The target is the ferric uptake regulation protein from Gammaproteobacteria.

Target sequence: MTRNVPRKNLQAVGLKVTQPRLSIFRVLAQSSERHLSADDIHLKLAADDNEIPLATIYRVLTQFEQAGLVTRHNFESGHSVFELDSGDHHDHMICIDTGEVIEFVNEDIERLQEEVVRSAGYELIDHSLVLYVRKRH

Starting antibody Fv, with heavy (HC) and light (LC) chains each numbered sequentially: VH: EVQLQQSGAELVKPGASVKLSCTASGFNIVTNQIHWVKQRPEQGLEWIGRISPILGQVRYDPKFQGKATITADTSSNSAYLQVSSLTSEDTAVYYCARPHKLRRALLYWGQGTSVTVSS VL: DIQMTQTTSSLSASLGDRVTISCRASQDISKKLNWYQQKPDGTVKLLIYYASSVLSGVPSRFSGSGSGTDYSLTISNLEQEDVATYFCQQHYNELLTFGGGTKLEIK

Predicted structure:
Amino acid sequence: MTRNVPRKNLQAVGLKVTQPRLSIFRVLAQSSERHLSADDIHLKLAADDNEIPLATIYRVLTQFEQAGLVTRHNFESGHSVFELDSGDHHDHMICIDTGEVIEFVNEDIERLQEEVVRSAGYELIDHSLVLYVRKRH
Amino acid sequence: EVQLQQSGAELVKPGASVKLSCTASGFNIVTNQIHWVKQRPEQGLEWIGRISPILGQVRYDPKFQGKATITADTSSNSAYLQVSSLTSEDTAVYYCARPHKLRRALLYWGQGTSVTVSS
Amino acid sequence: DIQMTQTTSSLSASLGDRVTISCRASQDISKKLNWYQQKPDGTVKLLIYYASSVLSGVPSRFSGSGSGTDYSLTISNLEQEDVATYFCQQHYNELLTFGGGTKLEIK
Repeated sequence: MTRNVPRKNLQAVGLKVTQPRLSIFRVLAQSSERHLSADDIHLKLAADDNEIPLATIYRVLTQFEQAGLVTRHNFESGHSVFELDSGDHHDHMICIDTGEVIEFVNEDIERLQEEVVRSAGYELIDHSLVLYVRKRH
Repeated sequence: EVQLQQSGAELVKPGASVKLSCTASGFNIVTNQIHWVKQRPEQGLEWIGRISPILGQVRYDPKFQGKATITADTSSNSAYLQVSSLTSEDTAVYYCARPHKLRRALLYWGQGTSVTVSS
Repeated sequence: DIQMTQTTSSLSASLGDRVTISCRASQDISKKLNWYQQKPDGTVKLLIYYASSVLSGVPSRFSGSGSGTDYSLTISNLEQEDVATYFCQQHYNELLTFGGGTKLEIK
């Protein structure tokens, strides 16, 4: 990632560039894990000697969500994770034993969702599908 | 209203490079892919590649690796296609396109930019 | 690489006809196939995605079918505005590959 991408992305969505916003954006962009909680971000910043209070991280993530930069996922009650919105649609499986998040797209599921919505007299604009799973033996 | 506005026609010499622009209105390109498609005169469509501007990730068809360079400037809400070492085979109309939000299909298309490579 | 073949490059038909345009993939693409219309002025429109799903706003005379390697676009009750070139396109892998196109004319 070039060093100007985070700054330009914030400006593009009408957000003033601040050090907390840049730092949090970089954690989301550079992490090998695509789905991070506010606590995950806090830990990663603290490991880099960057002390950003958890309340500030939540506020920045909410601002990013409102600006369309991130998507919030509430995979379990009271547990939110965030990812940058890359423009690729995907759905999620959550392993209930490990907490692993698995991205997937199944076009037959996508088509059936559209058919259900259309037969009810509506046009599908967006959706979110989460499957809670367990490893099979 | 979603629109993709492309730069004007180009007449260029062999061996040069050309940089084409695609400016979005009605959406931010930051969180949307922009694709580029080539069409030679009297021929079909060829996919060149795509960019995901939020991470700066680009994927190319192998035929265009090293020939085409796709970039984005999210501050100007624009994507760019640079074609290098131009030959007569690069004479074409070049389209930019954005996929549907939920479908793996190119829904919104620019008007195309004509590039003519002539000695 | 996945090759997409439209064996008919040009097709002539009369108003009101039923026309079928064929598209063959070099391997199974699991219905990950779209159809596009390019008008003579160069304007490109998506018609059909996932082999048979018709985009909202596309006339009901357009339909798609197929699976595996063999796909088709059908236009029932052909109209003058349907004069265009029709392209299939696969998205089974990370690459997007178009067929060569089928130019439809009214005689």

All structures and binding effects here are computed rather than measured, so they may be mistaken.

## Round 1: LC Y49D

LC Y49, a framework residue, hydrogen-bonds to target E114. Variant LC Y49D is predicted to preserve affinity, and the starting design stays as the reference. The shorter aspartate has no lasting contact with the target, which suggests that this hydrogen bond is dispensable.

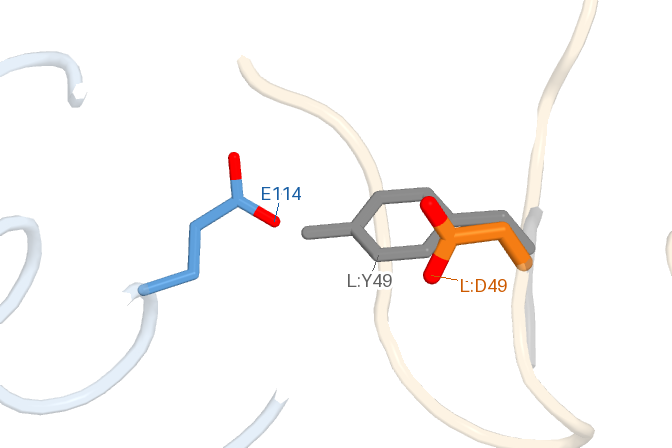
LC Y49D beside target E114, with the old side chain gray, the new one orange and target residues blue. Throughout, dashed lines are the polar contacts of just the one model drawn; the discussion ignores those that don't recur across predictions.

## Round 2: LC Y50K

LC Y50 in CDR-L2 lies against target helix residues E107, D108 and R111 and hydrogen-bonds to D108. Compared with the reference, LC Y50K is judged far worse in predicted binding and is dropped. No reliable bound structure emerges. Despite the nearby acids, a flexible positive side chain apparently cannot replace the ring and its hydroxyl.

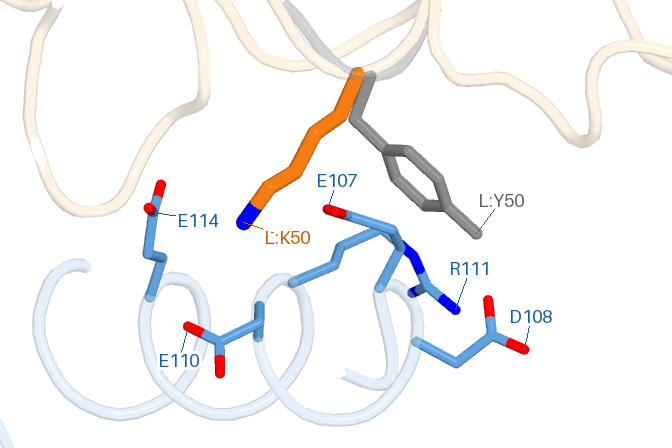
LC Y50K with target E107, D108, E110, R111 and E114.

## Round 3: HC I54L/L102V and LC Y50L

HC I54 in CDR-H2 nestles among target F25, L84, D85 and S86, with a backbone hydrogen bond to N9. HC L102 in CDR-H3 touches target H89, L124, D126 and H127, while LC Y50 sits on the helix. Once all three are mutated, the binder is expected to grip far more loosely than the reference, which stands. The complex cannot be modelled reliably, and no single mutation can be blamed.

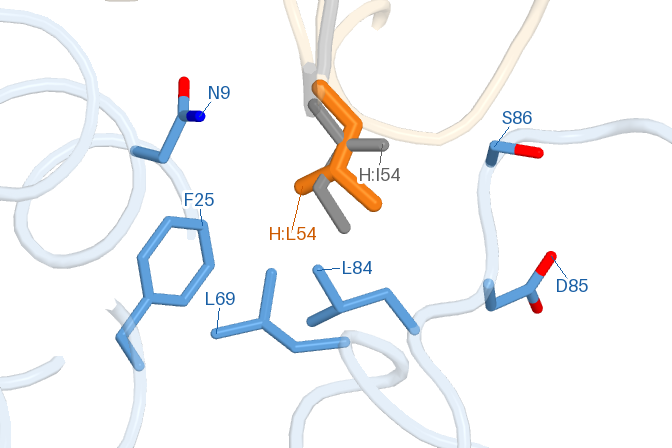
HC I54L among target N9, F25, L69, L84, D85 and S86.

## Round 4: HC P53Y

HC P53 in CDR-H2 only grazes target V5 and N9. With HC P53Y, predicted binding comes out weaker than for the reference, so proline stays. The variant's placement is uncertain. Proline may shape the loop that presents HC I54, or tyrosine may be too bulky here.

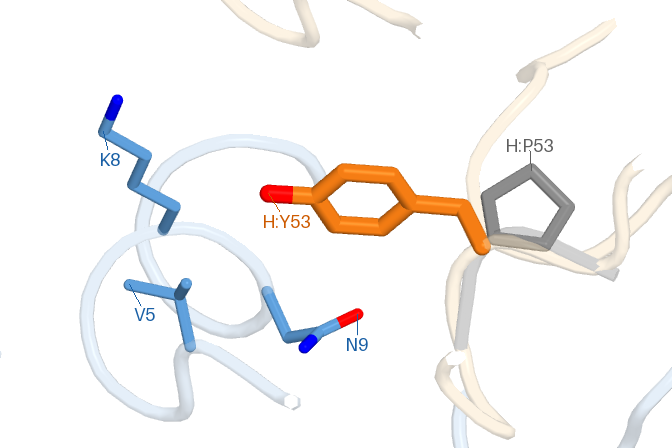
HC P53Y near target V5, K8 and N9.

## Round 5: HC P53E/R103H and LC S56D

HC P53 skims target V5 and N9, HC R103 in CDR-H3 forms a salt bridge with target E114, and LC S56 in CDR-L2 brushes target R118. Introduced into the reference, these mutations produce a predicted loss in binding and are discarded.

HC E53 hardly reaches target N9, and HC H103 makes only a hydrogen bond to target E114. LC D56 gains a salt bridge with target R118 but sits near the like-charged E123. Other contacts shift too, and HC I54 loses its backbone bond to target N9. Any of these changes could contribute.

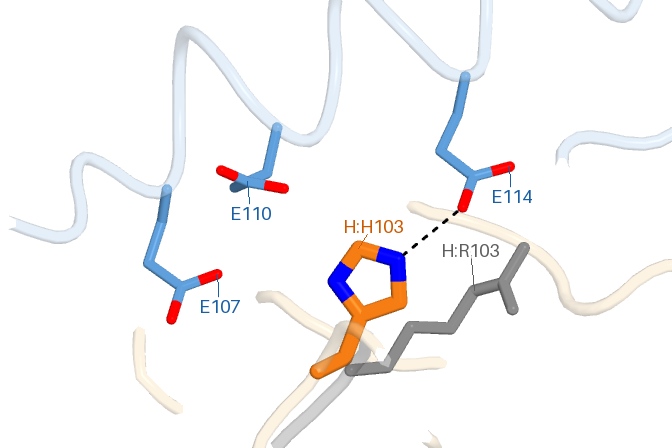
HC R103H with target E107, E110 and E114.

## Round 6: HC I54Y

HC I54, which fits against target F25 and L84 through S86, now changes alone. Variant HC I54Y is predicted to lower affinity sharply and is not kept. There is no dependable model of its contacts, but a large aromatic ring probably overfills a site that suits a compact, branched side chain.

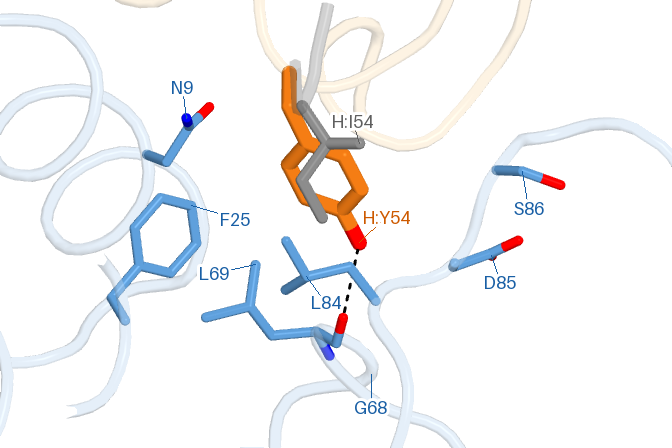
HC I54Y amid target N9, F25, L69 and L84 through S86.

## Round 7: HC Q33H

HC Q33 in CDR-H1 hydrogen-bonds to target D88. Set against the reference, HC Q33H is judged better in predicted binding and becomes the new reference.

Histidine keeps the bond to target D88 and adds one to the backbone of target S86, while HC V30 picks up contact with target L69. The rigid ring, with its two nitrogens, plausibly secures this target loop better than a flexible glutamine does.

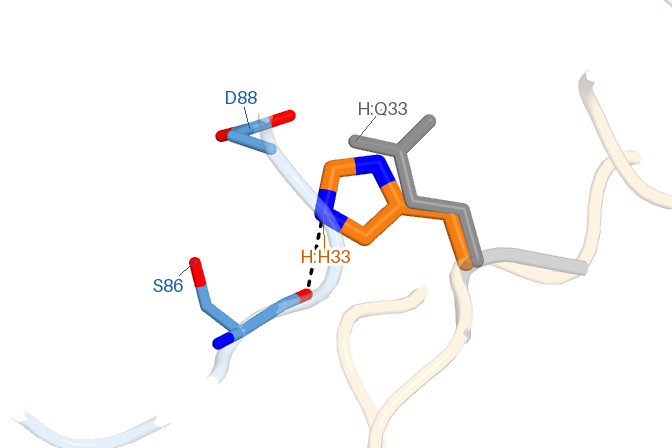
HC Q33H with target S86 and D88.

## Round 8: HC V58I/K101R and LC H91Y

HC V58 in CDR-H2 has no persistent target contact, HC K101 in CDR-H3 forms a salt bridge with target D126, and LC H91 in CDR-L3 just reaches target E107. Once these mutations are made, the binder is expected to grip more tightly than the reference, and all three carry forward.

HC I58 remains off the interface, and HC R101 pairs with target D85. LC Y91 rests against target E107 and hydrogen-bonds to it, while LC K32 gains a salt bridge to the same glutamate. The longer reach of tyrosine or arginine could help, but their effects are not separated.

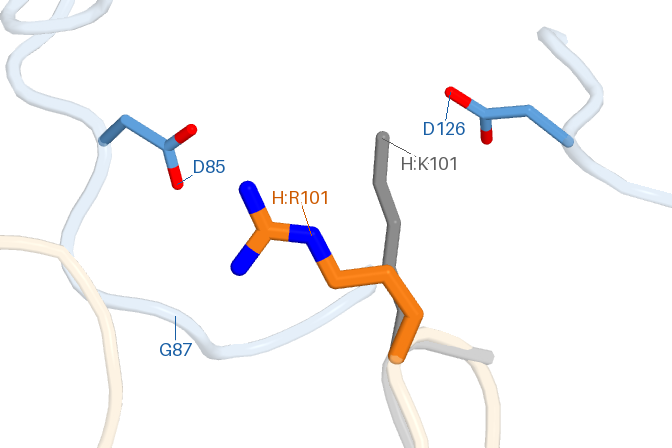
HC K101R with target D85, G87 and D126.

## Round 9: HC T31I and LC Y50H/Y91F

HC T31 in CDR-H1 touches target D85 and bonds backbone to backbone with target G87. LC Y50 and LC Y91 hydrogen-bond to target D108 and E107, respectively. With all three replaced, computed binding comes out far weaker, and the reference is unchanged. No trustworthy arrangement is found. Removing both tyrosine hydroxyls beside acidic partners may hurt, though the HC mutation could share the responsibility.

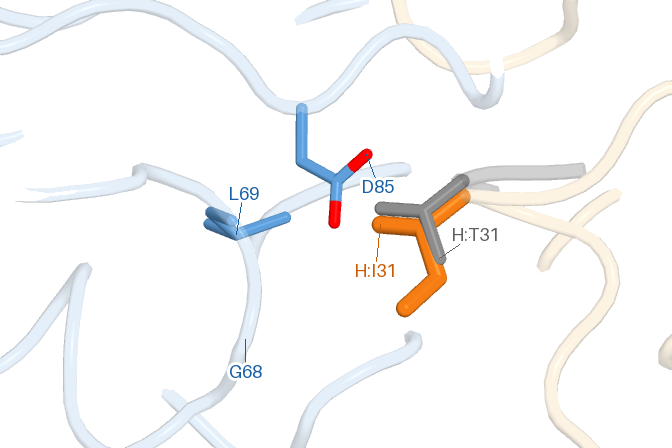
HC T31I with target G68, L69 and D85.

## Round 10: HC R101F/L102W and LC Y50W

HC R101 pairs with target D85, HC L102 covers target H89, L124, D126 and H127, and LC Y50 bonds to target D108. Introduced into the reference, these aromatic replacements produce a large predicted loss in binding and are rejected.

HC F101 has no salt bridge and only brushes target H89. HC W102 trades target D126 for I125, and LC W50 still lies on the helix but lacks the hydrogen bond. Added bulk seems a poor substitute for polar contacts, although each mutation's share is unknown.

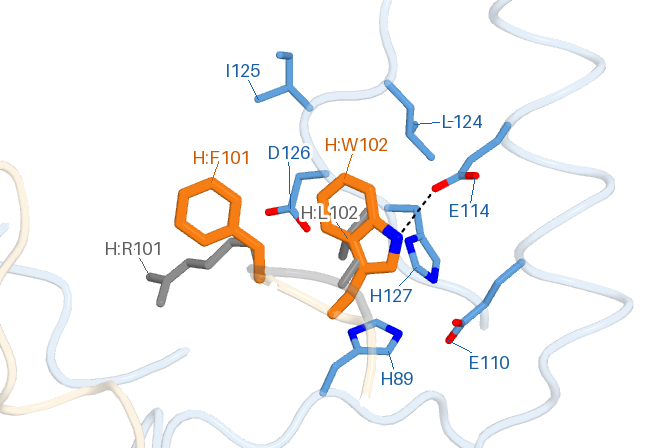
HC R101F/L102W with target H89, E110, E114 and L124 through H127.

## Round 11: HC L102M

HC L102 sits against target H89, L124, D126 and H127. Variant HC L102M is predicted to leave affinity about the same, so the reference keeps leucine. Methionine contacts target I125 and D126, and HC R103 loses contact with target E110. This patch appears to tolerate another hydrophobic side chain of similar size.

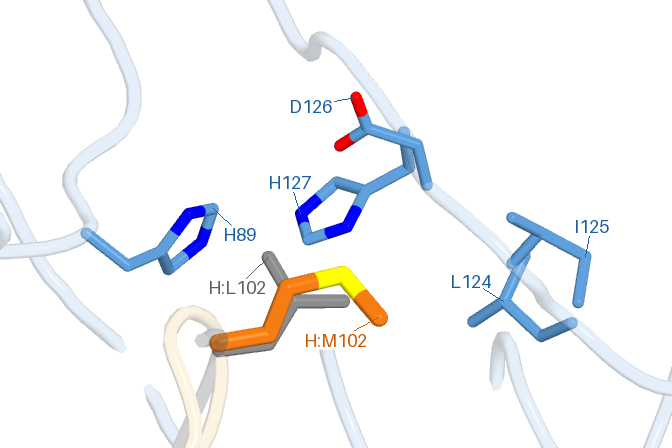
HC L102M against target H89 and L124 through H127.

## Round 12: HC T31I

HC T31, which touches target D85 and bonds to the backbone of target G87, is now mutated by itself. Relative to the reference, HC T31I is judged worse in modelled binding and is set aside.

Isoleucine contacts target L69 and D85, but the G87 bond disappears, as does the bond from HC H33 to target D88. The larger side chain probably nudges CDR-H1 out of alignment with the target loop.

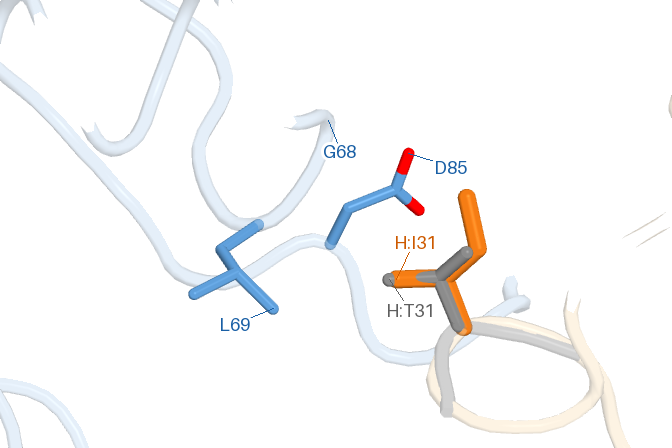
HC T31I beside target G68, L69 and D85.

## Round 13: LC Y50N

LC Y50 leans on target E107 and D108 and hydrogen-bonds to the latter. Once LC Y50N is made, the binder is expected to hold the target more loosely than the reference does, so tyrosine remains. Asparagine only skims target E107 and R111, and LC K32 loses its salt bridge with target E107. Though polar, asparagine is likely too short to do the ring's job.

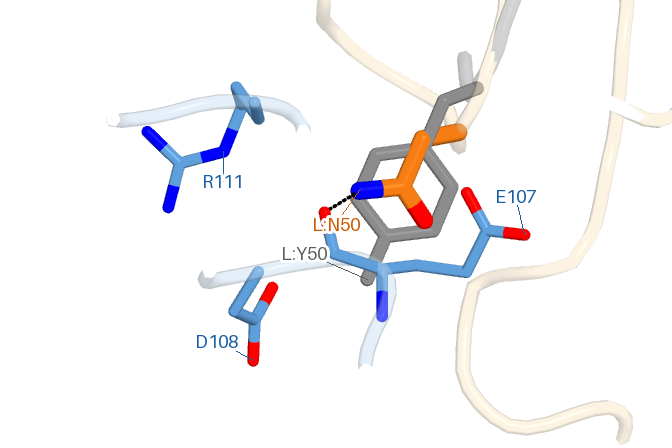
LC Y50N with target E107, D108 and R111.

## Round 14: LC K32T

LC K32 in CDR-L1 forms a salt bridge with target E107. With LC K32T, predicted binding comes out stronger, and this variant becomes the reference. Threonine makes no stable target contact, so the contacts do not explain the gain. One possibility is that immobilizing and desolvating the lysine costs more than its salt bridge returns.

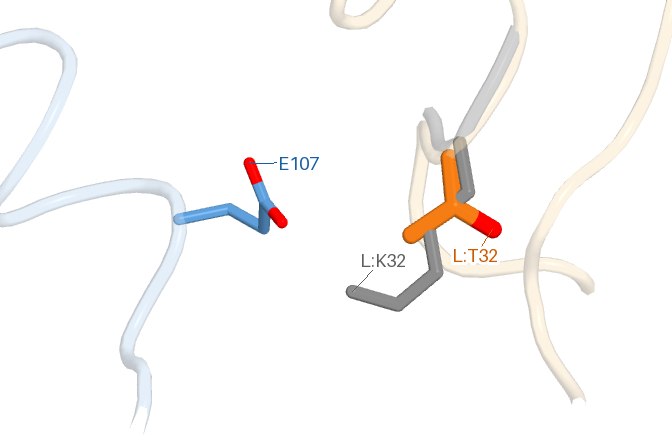
LC K32T near target E107.

## Round 15: HC V30Y

HC V30 in CDR-H1 rests against target N9 and L69. Introduced into the reference, HC V30Y produces a steep loss in computed binding and is not retained.

Tyrosine keeps both contacts and adds a hydrogen bond to target N9. However, HC H33 and HC S52 lose their bonds to the backbone of target S86, and HC I54 loses its backbone bond to target N9. The ring seems to gain its own bond by disturbing the surrounding network.

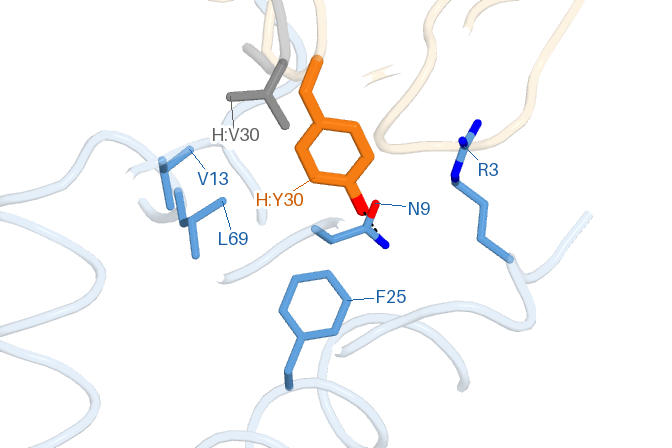
HC V30Y among target R3, N9, V13, F25 and L69.

## Round 16: LC Y50N with LC T32 in place

In the current reference, LC Y50 touches target E107, D108 and R111 and still bonds to D108. Variant LC Y50N is predicted to lower affinity in this background too, and is dropped.

Asparagine contacts only target R111. HC R101 switches from target D126, its partner in this reference, to D85. HC R103 swaps a salt bridge with target E107 for one with E110, and HC L102 loses target H127. These rearrangements apparently cannot make up for the missing tyrosine.

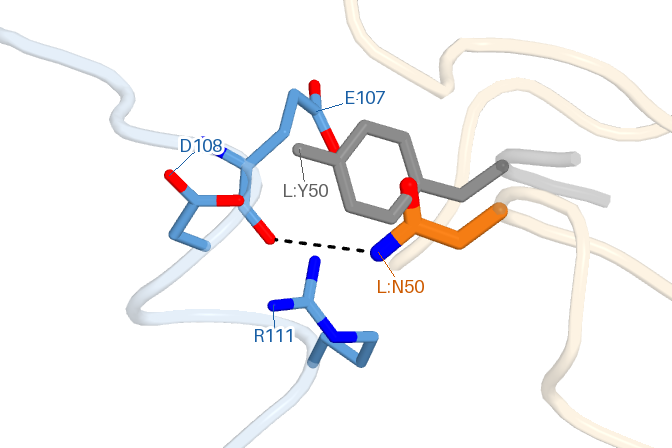
LC Y50N beside target E107, D108 and R111.

## What the predictions favor

The best design overall carries HC Q33H/V58I/K101R and LC K32T/H91Y, and is predicted to bind far better than the starting Fv.

Final sequence: VH: EVQLQQSGAELVKPGASVKLSCTASGFNIVTNHIHWVKQRPEQGLEWIGRISPILGQIRYDPKFQGKATITADTSSNSAYLQVSSLTSEDTAVYYCARPHRLRRALLYWGQGTSVTVSS VL: DIQMTQTTSSLSASLGDRVTISCRASQDISKTLNWYQQKPDGTVKLLIYYASSVLSGVPSRFSGSGSGTDYSLTISNLEQEDVATYFCQQYYNELLTFGGGTKLEIK

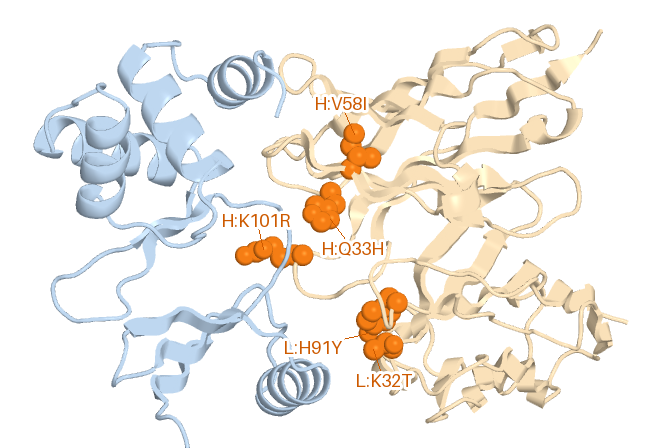
The whole final complex, with the target pale blue, the binder pale orange and the side chains that differ from the start as orange spheres.

On the heavy chain, the predictions favor a close fit around target N9, F25, L69 and L84 through D88. That means compact side chains at HC V30 and HC T31, a branched hydrophobic one at HC I54, proline retained at HC P53, and HC H33 bonding to target S86 and D88. In CDR-H3, the preferred design places a medium-sized hydrophobic residue, leucine or methionine, at HC 102, between positive side chains that reach the target's acids.

On the light chain, they favor tyrosine at LC 50, whose ring covers the target helix while it bonds to D108. LC Y91 suits target E107, though its benefit is never isolated. Threonine is preferred to lysine at LC 32, and the hydrogen bond from LC Y49 appears optional.

The changes to avoid are tyrosine at HC 30, 53 or 54, isoleucine at HC 31, and replacement of LC Y50. In these models, a new contact is a poor trade when it costs the hydrogen bonds to the target's S86 to D88 loop.